The target was Exosporium protein C from Paenibacillus, possibly a single domain of it.

Target sequence: MRTIIDFGKSLPTSFSQSASLSVISVPDSMILGQFGVNVGTNGSVQLQATVGLQNSGISASDVILTIKRNGMNIYMIRSSSPVDHLFDAVSIAYVDTGIPAGYTAYALTVSSISSVNPPSVIGPIIFSGLSIV

Starting minibinder: MTQDELYAAFVEHLRNGVVDVDASLEILPDDDDDVLRVRRTHSFTFRNGTRFAINFTYRFDDNDPDSVETVISYERLN

Here is the predicted structure of the unmutated complex.
């Protein structure tokens, strides 16, 4: 029988209107959110994220979203949008396993494949994790 | 509305700006003691008062630990 032992989330306390953050190109990345959770012996962490993007409207957009555990990449997805999709929301659901017991830090990062006409993060930015044994 | 229509509506509302976000969870009932069903919800309030949710529904089965079933669904809240 699995048991929930902890829950962590990274939510902004408030949003500013019309704020946008141009996505940095590979090999660099920008941190969108961070949180920590306590992980039990033989535990797992159910990770979720939602990121709102505004595309350039000039070229197709191609971003990499990465989840890091204690600085190590554990999950990466590539999200592509054609030029006619001005707004996107990218959602991640991933279950992390094989985790040493103890307090574990997670980070969500984003990078643009191209430095030319990158998309912008306009929000929402939600990143959370549920620790289960 | 279909899930495709709900997604399209949610994305269209991104232009309005998000003024509140939350992440919550609900343990769903299941008769099987070896199964844990969890719904994790990301909810959003846009500047115009419209609210949406993205639901992540997980099913964990102790008898099949490699088989985690995950469903993502979209919902208009108001």
């Amino acid at each position: 029988m699995r048991t929930i032992i902890d829950f962590g989330k990274s939510l902004p306390t408030s949003f500013s209107q019309s704020a946008s953050l141009s996505v940095i190109s590979v090999p660099d990345s920008m941190i969108l959110g961070q949180f920590g959770v306590n992980v039990g012996t033989n535990g797992s962490v159910q990770l979720q994220a939602t990121v709102g993007l505004q595309n350039s409207g000039i070229s197709a957009s191609d971003v990499i979203l990465t989840i890091k555990r204690n600085g190590m990449n554990i999950y990466m997805i590539r999200s592509s949008s054609p030029v006619d999709h001005l707004f996107d929301a990218v959602s991640i659901a991933y279950v992390d396993t094989g985790i040493p017991a103890g307090y574990t830090a997670y980070a969500l990062t984003v990078s643009s494949i191209s430095s030319v006409n990158p998309p912008s993060v306009i929000g929402p930015i939600i990143f959370s994790g549920l620790s289960i044994v | 509305m279909t899930q495709d229509e709900l997604y399209a509506a949610f994305v269209e509302h991104l232009r309005n700006g998000v003024v509140d976000v939350d992440a919550s969870l609900e343990i769903l009932p299941d008769d099987d003691d070896d199964v844990l069903r969890v719904r994790r919800t990301h909810s959003f309030t846009f500047r115009n008062g419209t609210r949406f949710a993205i639901n992540f529904t997980y099913r964990f089965d102790d008898n099949d630990p490699d088989s985690v079933e995950t469903v993502i669904s979209y919902e208009r809240l108001n």

All structures were predicted, and each outcome came from comparing computed interfaces rather than from measurement.

The Asp33Met form of the binder was predicted to grip the target about as tightly as the starting design, which remained the incumbent. Whether acidic or hydrophobic, this loop residue only grazed target Met1.

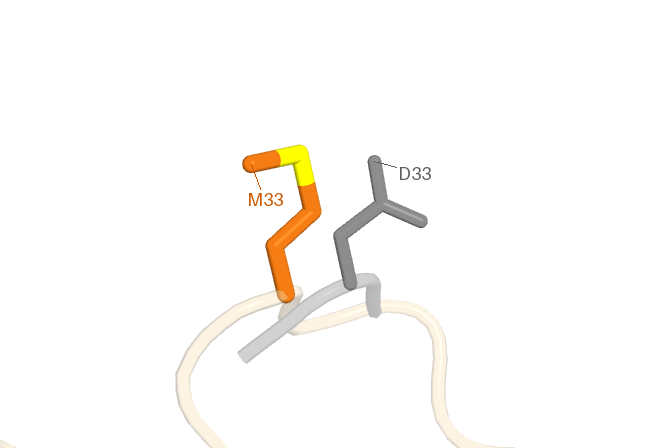
Asp33Met, with no target residue near enough to draw; close-ups show the old side chain in gray, the new in orange and target residues in blue. Each close-up shows one of several predicted models, with close polar atoms joined by dashes; some don't hold up in repeat predictions, and the text doesn't count them.

Computationally, the binder carrying Thr70Pro bound comparably to the incumbent, and the edit was dropped. In strand 4, proline rested against target Ala93, which threonine had only brushed. Losses elsewhere, including the hydrogen bond from binder Arg40 to target Gln48, may have offset that gain.

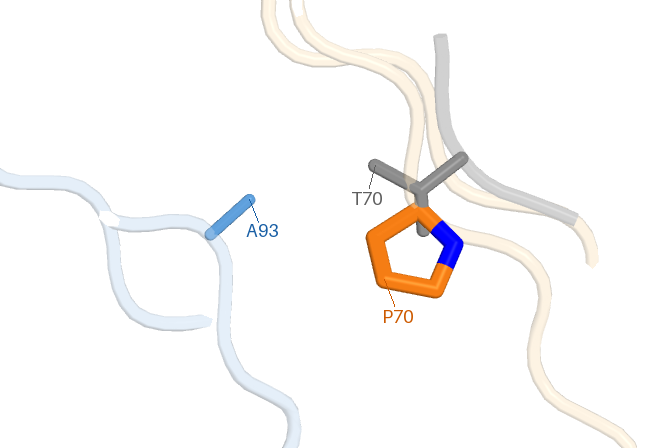
Thr70Pro beside target Ala93.

With Leu14Ala, Val21Ile and Phe56His together, the variant's modelled grip was far looser than before. Binder Leu14 had contacted target Phe87, Val21 had met target Pro12, Phe15 and Ile126, and Phe56 had covered target Gln48, Ser91 and Ala93. The variant could not be placed reliably on the target, and no single edit could be blamed.

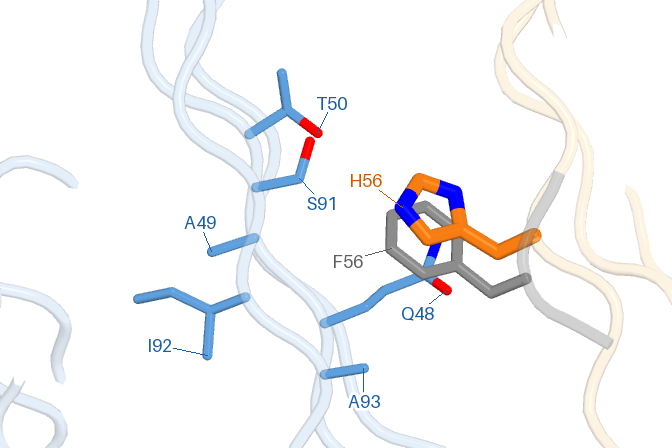
Phe56His with target Gln48, Thr50, Ser91 and Ala93.

Leu14Ile was predicted to roughly preserve affinity, leaving the incumbent in place. This helix 1 residue traded target Phe87 for Ile122 and Pro124, apparently exchanging one hydrophobic surface for another of similar value.

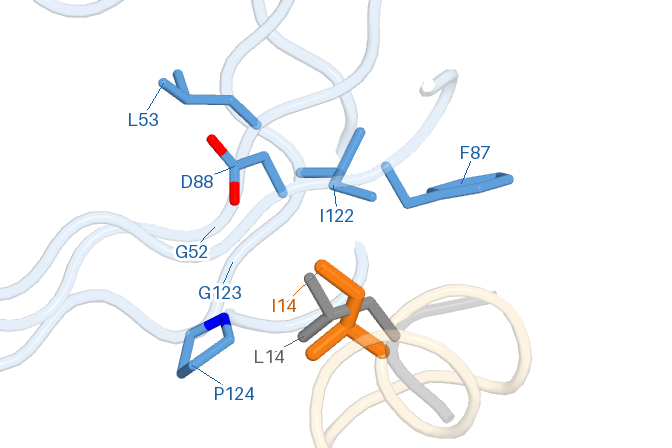
Leu14Ile among target Phe87, Ile122 and Pro124.

Asp62Glu was annotated as neutral for predicted affinity and was not kept. The longer loop residue lost the salt bridge to target Arg2 but still lay against target Met1 and hydrogen-bonded to its backbone, suggesting that the salt bridge was dispensable.

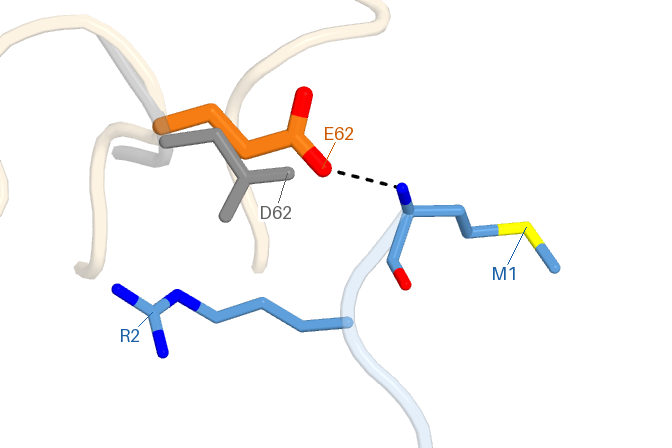
Asp62Glu with target Met1 and Arg2.

Ile54Val was likely a large improvement, by prediction, and became the incumbent. In strand 3, isoleucine had pressed on target Thr50, whereas valine only skimmed Thr50 and Ser91. Elsewhere, binder Leu14 reached target Asp88, binder Leu25 reached target Ile4, and the backbone of binder Pro65 hydrogen-bonded to target Arg2. The local contacts did not explain the gain, though a smaller side chain may have let the two sheets settle together better.

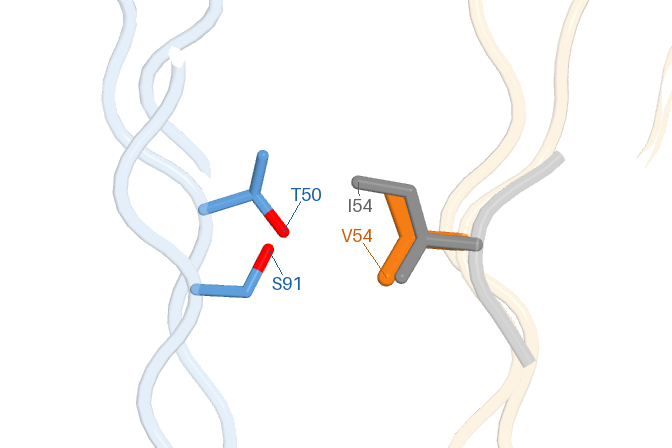
Ile54Val facing target Thr50 and Ser91.

The Val18Pro form was predicted to grip less tightly than the new incumbent. In this loop, proline kept contact with target Pro124 and added Phe15, but the backbone hydrogen bond to target Ser14 disappeared. Proline's constrained backbone and lack of an amide hydrogen could account for the loss.

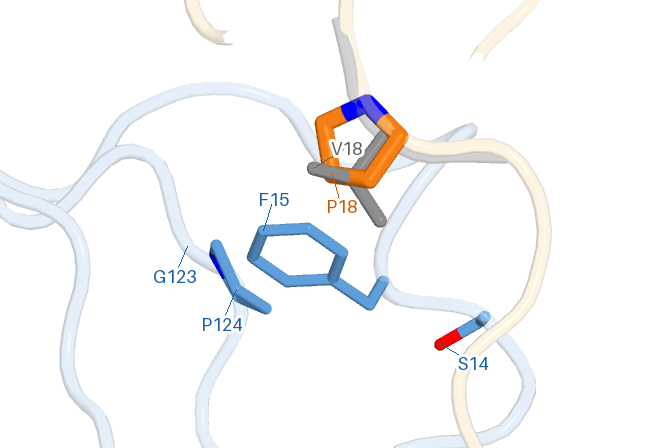
Val18Pro with target Ser14, Phe15 and Pro124.

Computationally, the binder carrying Ile72Leu bound unfavorably compared with the incumbent. Isoleucine in strand 4 had sat on target Ser91 and Ala93, while leucine found no consistent contact. Since the two are the same size, the position of the branch probably mattered against this target strand.

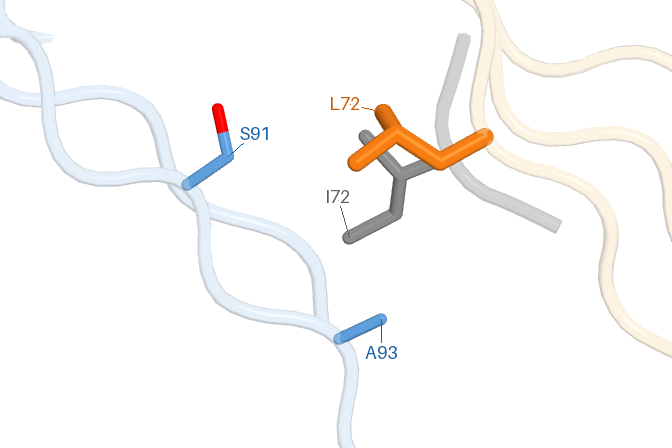
Ile72Leu with target Ser91 and Ala93.

The Asp62Ile variant's predicted grip was looser than the incumbent's. Isoleucine still touched target Met1, but the hydrogen bond to its backbone was gone. Glutamate had kept that bond without penalty, so the position appeared to need a side chain able to accept it.

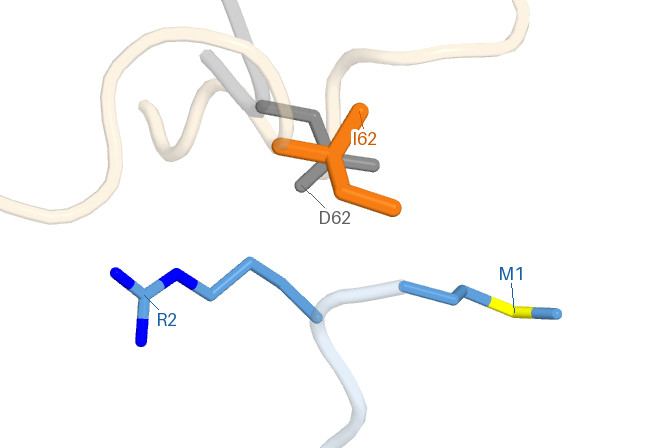
Asp62Ile with target Met1 and Arg2.

Arg15Ile was predicted to leave affinity about unchanged and was not adopted. Both side chains leaned from helix 1 onto target Phe87, suggesting that arginine contributed through its hydrocarbon stem more than its charge.

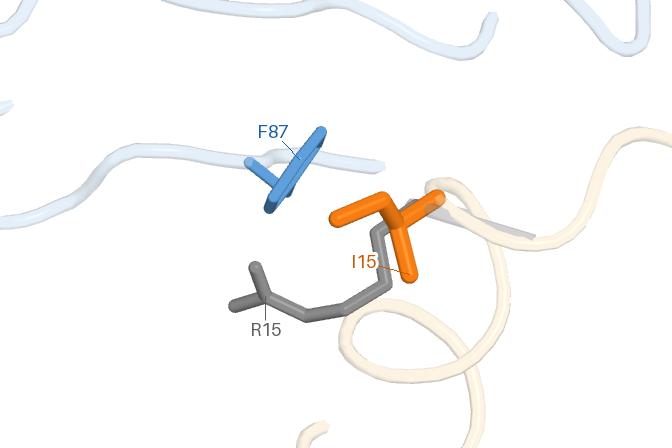
Arg15Ile beside target Phe87.

Phe56Ser was annotated as sharply reducing predicted affinity. The ring in strand 3 had spanned target Gln48, Ser91 and Ala93, and with serine no dependable binding arrangement emerged. A small polar group presumably could not replace that broad surface. The earlier variant containing Phe56His had also lost this phenyl ring, although alongside other edits.

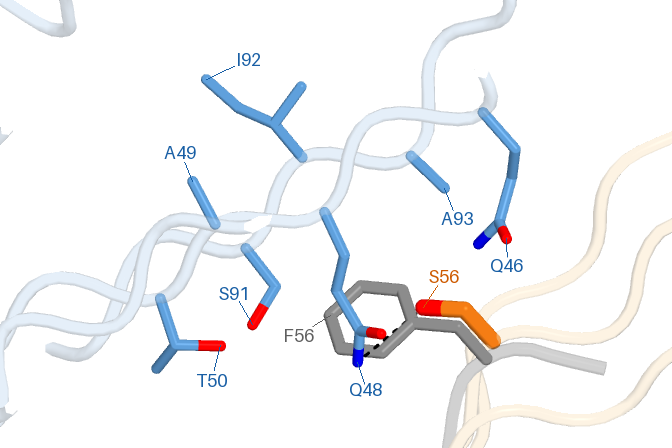
Phe56Ser with target Gln48, Ser91, Ala93 and their neighbors.

Arg15Met was likely a wash in the modelling, and the incumbent stood. Methionine maintained the contact with target Phe87, as isoleucine had, again suggesting that various side chains could supply the nonpolar surface.

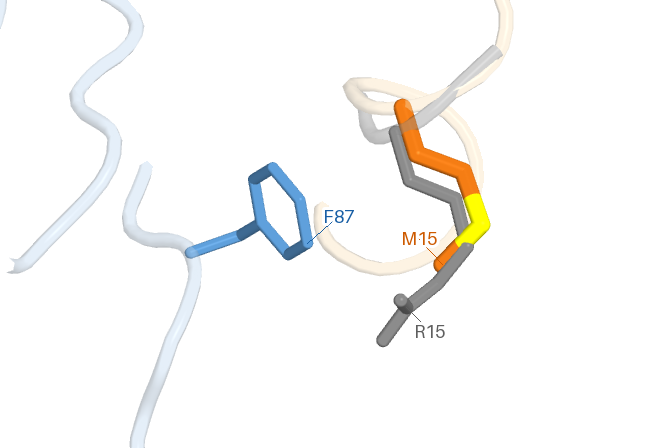
Arg15Met beside target Phe87.

The form combining Phe10Trp, Phe60His and Pro65Val was predicted to grip more tightly and became the incumbent. In helix 1, the larger tryptophan retained target Ala89 and extended to Thr50 and Pro124. Histidine in strand 3 gave up target Gln46 and Ile132 but added a hydrogen bond to Arg2. The loop valine only grazed target Arg2, losing proline's backbone hydrogen bond. The wider aromatic surface or the new polar contact may have helped, but no edit was tested alone.

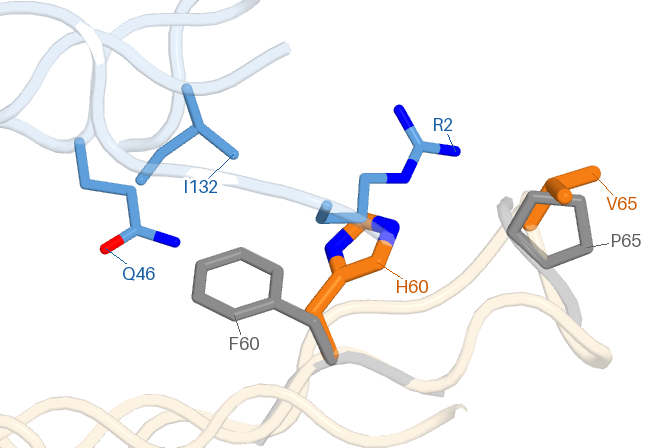
Phe60His and Pro65Val with target Arg2, Gln46 and Ile132.

Computationally, the binder carrying His60Tyr bound comparably to the incumbent, so histidine stayed. Tyrosine remained against target Arg2, hydrogen-bonded to Gln46 instead, and restored packing against Gln46 and Ile132. The two polar rings seemed to offer equivalent ways of occupying this site.

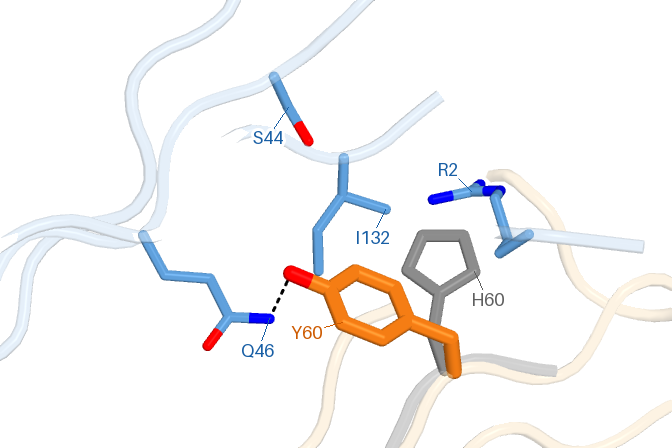
His60Tyr with target Arg2, Ser44, Gln46 and Ile132.

The Val19Asn variant's modelled grip was far looser than before. Valine in strand 1 had made no persistent target contact, yet the variant had no reliable placement, so contacts did not explain the result. Asparagine favors strands less than valine does and may have disturbed the binder's own fold.

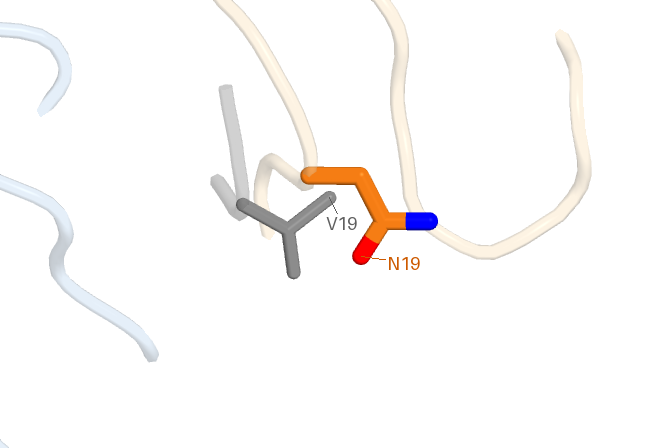
Val19Asn, with no target residue near enough to draw.

Arg40Val was predicted to enhance affinity and was carried forward. In strand 2, arginine had hydrogen-bonded to the backbone of target Gly8 and lain against Gln48 and Leu130. Valine instead met target Phe7 and Gln48. A compact, strand-favoring side chain may have suited this partly hydrophobic patch better than a long, charged one.

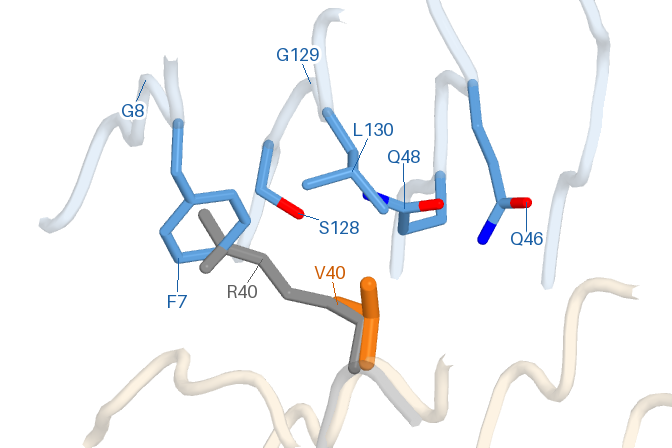
Arg40Val among target Phe7, Gly8, Gln48 and Leu130.

Val65Ile was annotated as neutral for predicted affinity and was not kept. The larger loop residue made fuller contact with target Arg2, while binder Tyr58 and His60 gained hydrogen bonds to target Gln48 and Gln46, respectively. Binder Tyr58 also left target Ile132, which may have cancelled those gains.

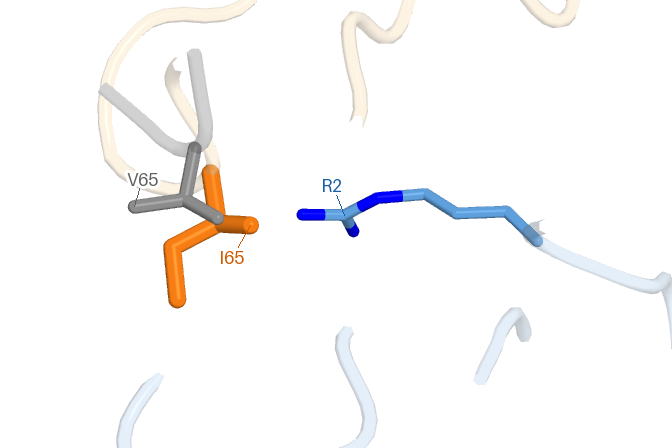
Val65Ile beside target Arg2.

The best design overall carried Phe10Trp, Arg40Val, Ile54Val, Phe60His and Pro65Val. It was predicted to bind far better than the starting design, with a confidently modelled interface.

Final sequence: MTQDELYAAWVEHLRNGVVDVDASLEILPDDDDDVLRVRVTHSFTFRNGTRFAVNFTYRHDDNDVDSVETVISYERLN

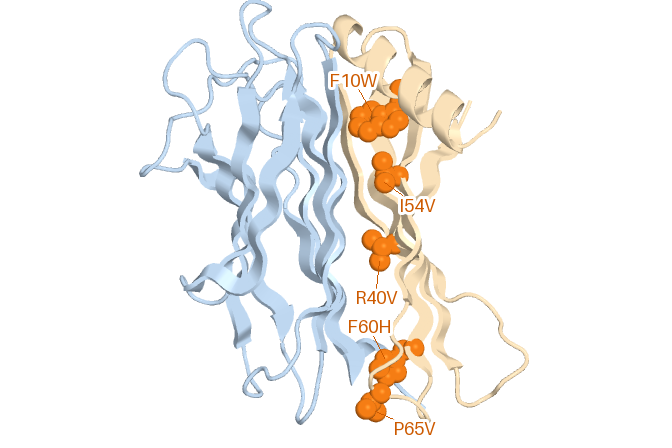
The final complex, with the target in pale blue, the binder in pale orange and side chains that differ from the start as orange spheres.

Taken together, the predictions favored a binder sheet fitted closely to the target's strands. Binder Phe56 supplied a broad ring over target Gln48, Ser91 and Ala93, with beta-branched Ile72 beside it and compact valines at positions 40 and 54. Binder His42 hydrogen-bonded to target Thr50 and Ser128 but was never varied. On helix 1, the favored design placed tryptophan at position 10 against target Thr50, Ala89 and Pro124, although its separate benefit was unknown. Binder positions 14 and 15, near target Phe87, accepted alternative side chains with ample nonpolar surface. At target Met1 and Arg2, the predictions supported a polar ring at binder position 60 and a hydrogen-bonding acid at 62.

They argued against a small polar residue at binder position 56, asparagine in place of Val19, proline at 18, leucine at 72 and a hydrophobic residue at 62, as well as a return to the bulkier Ile54 or the charged Arg40.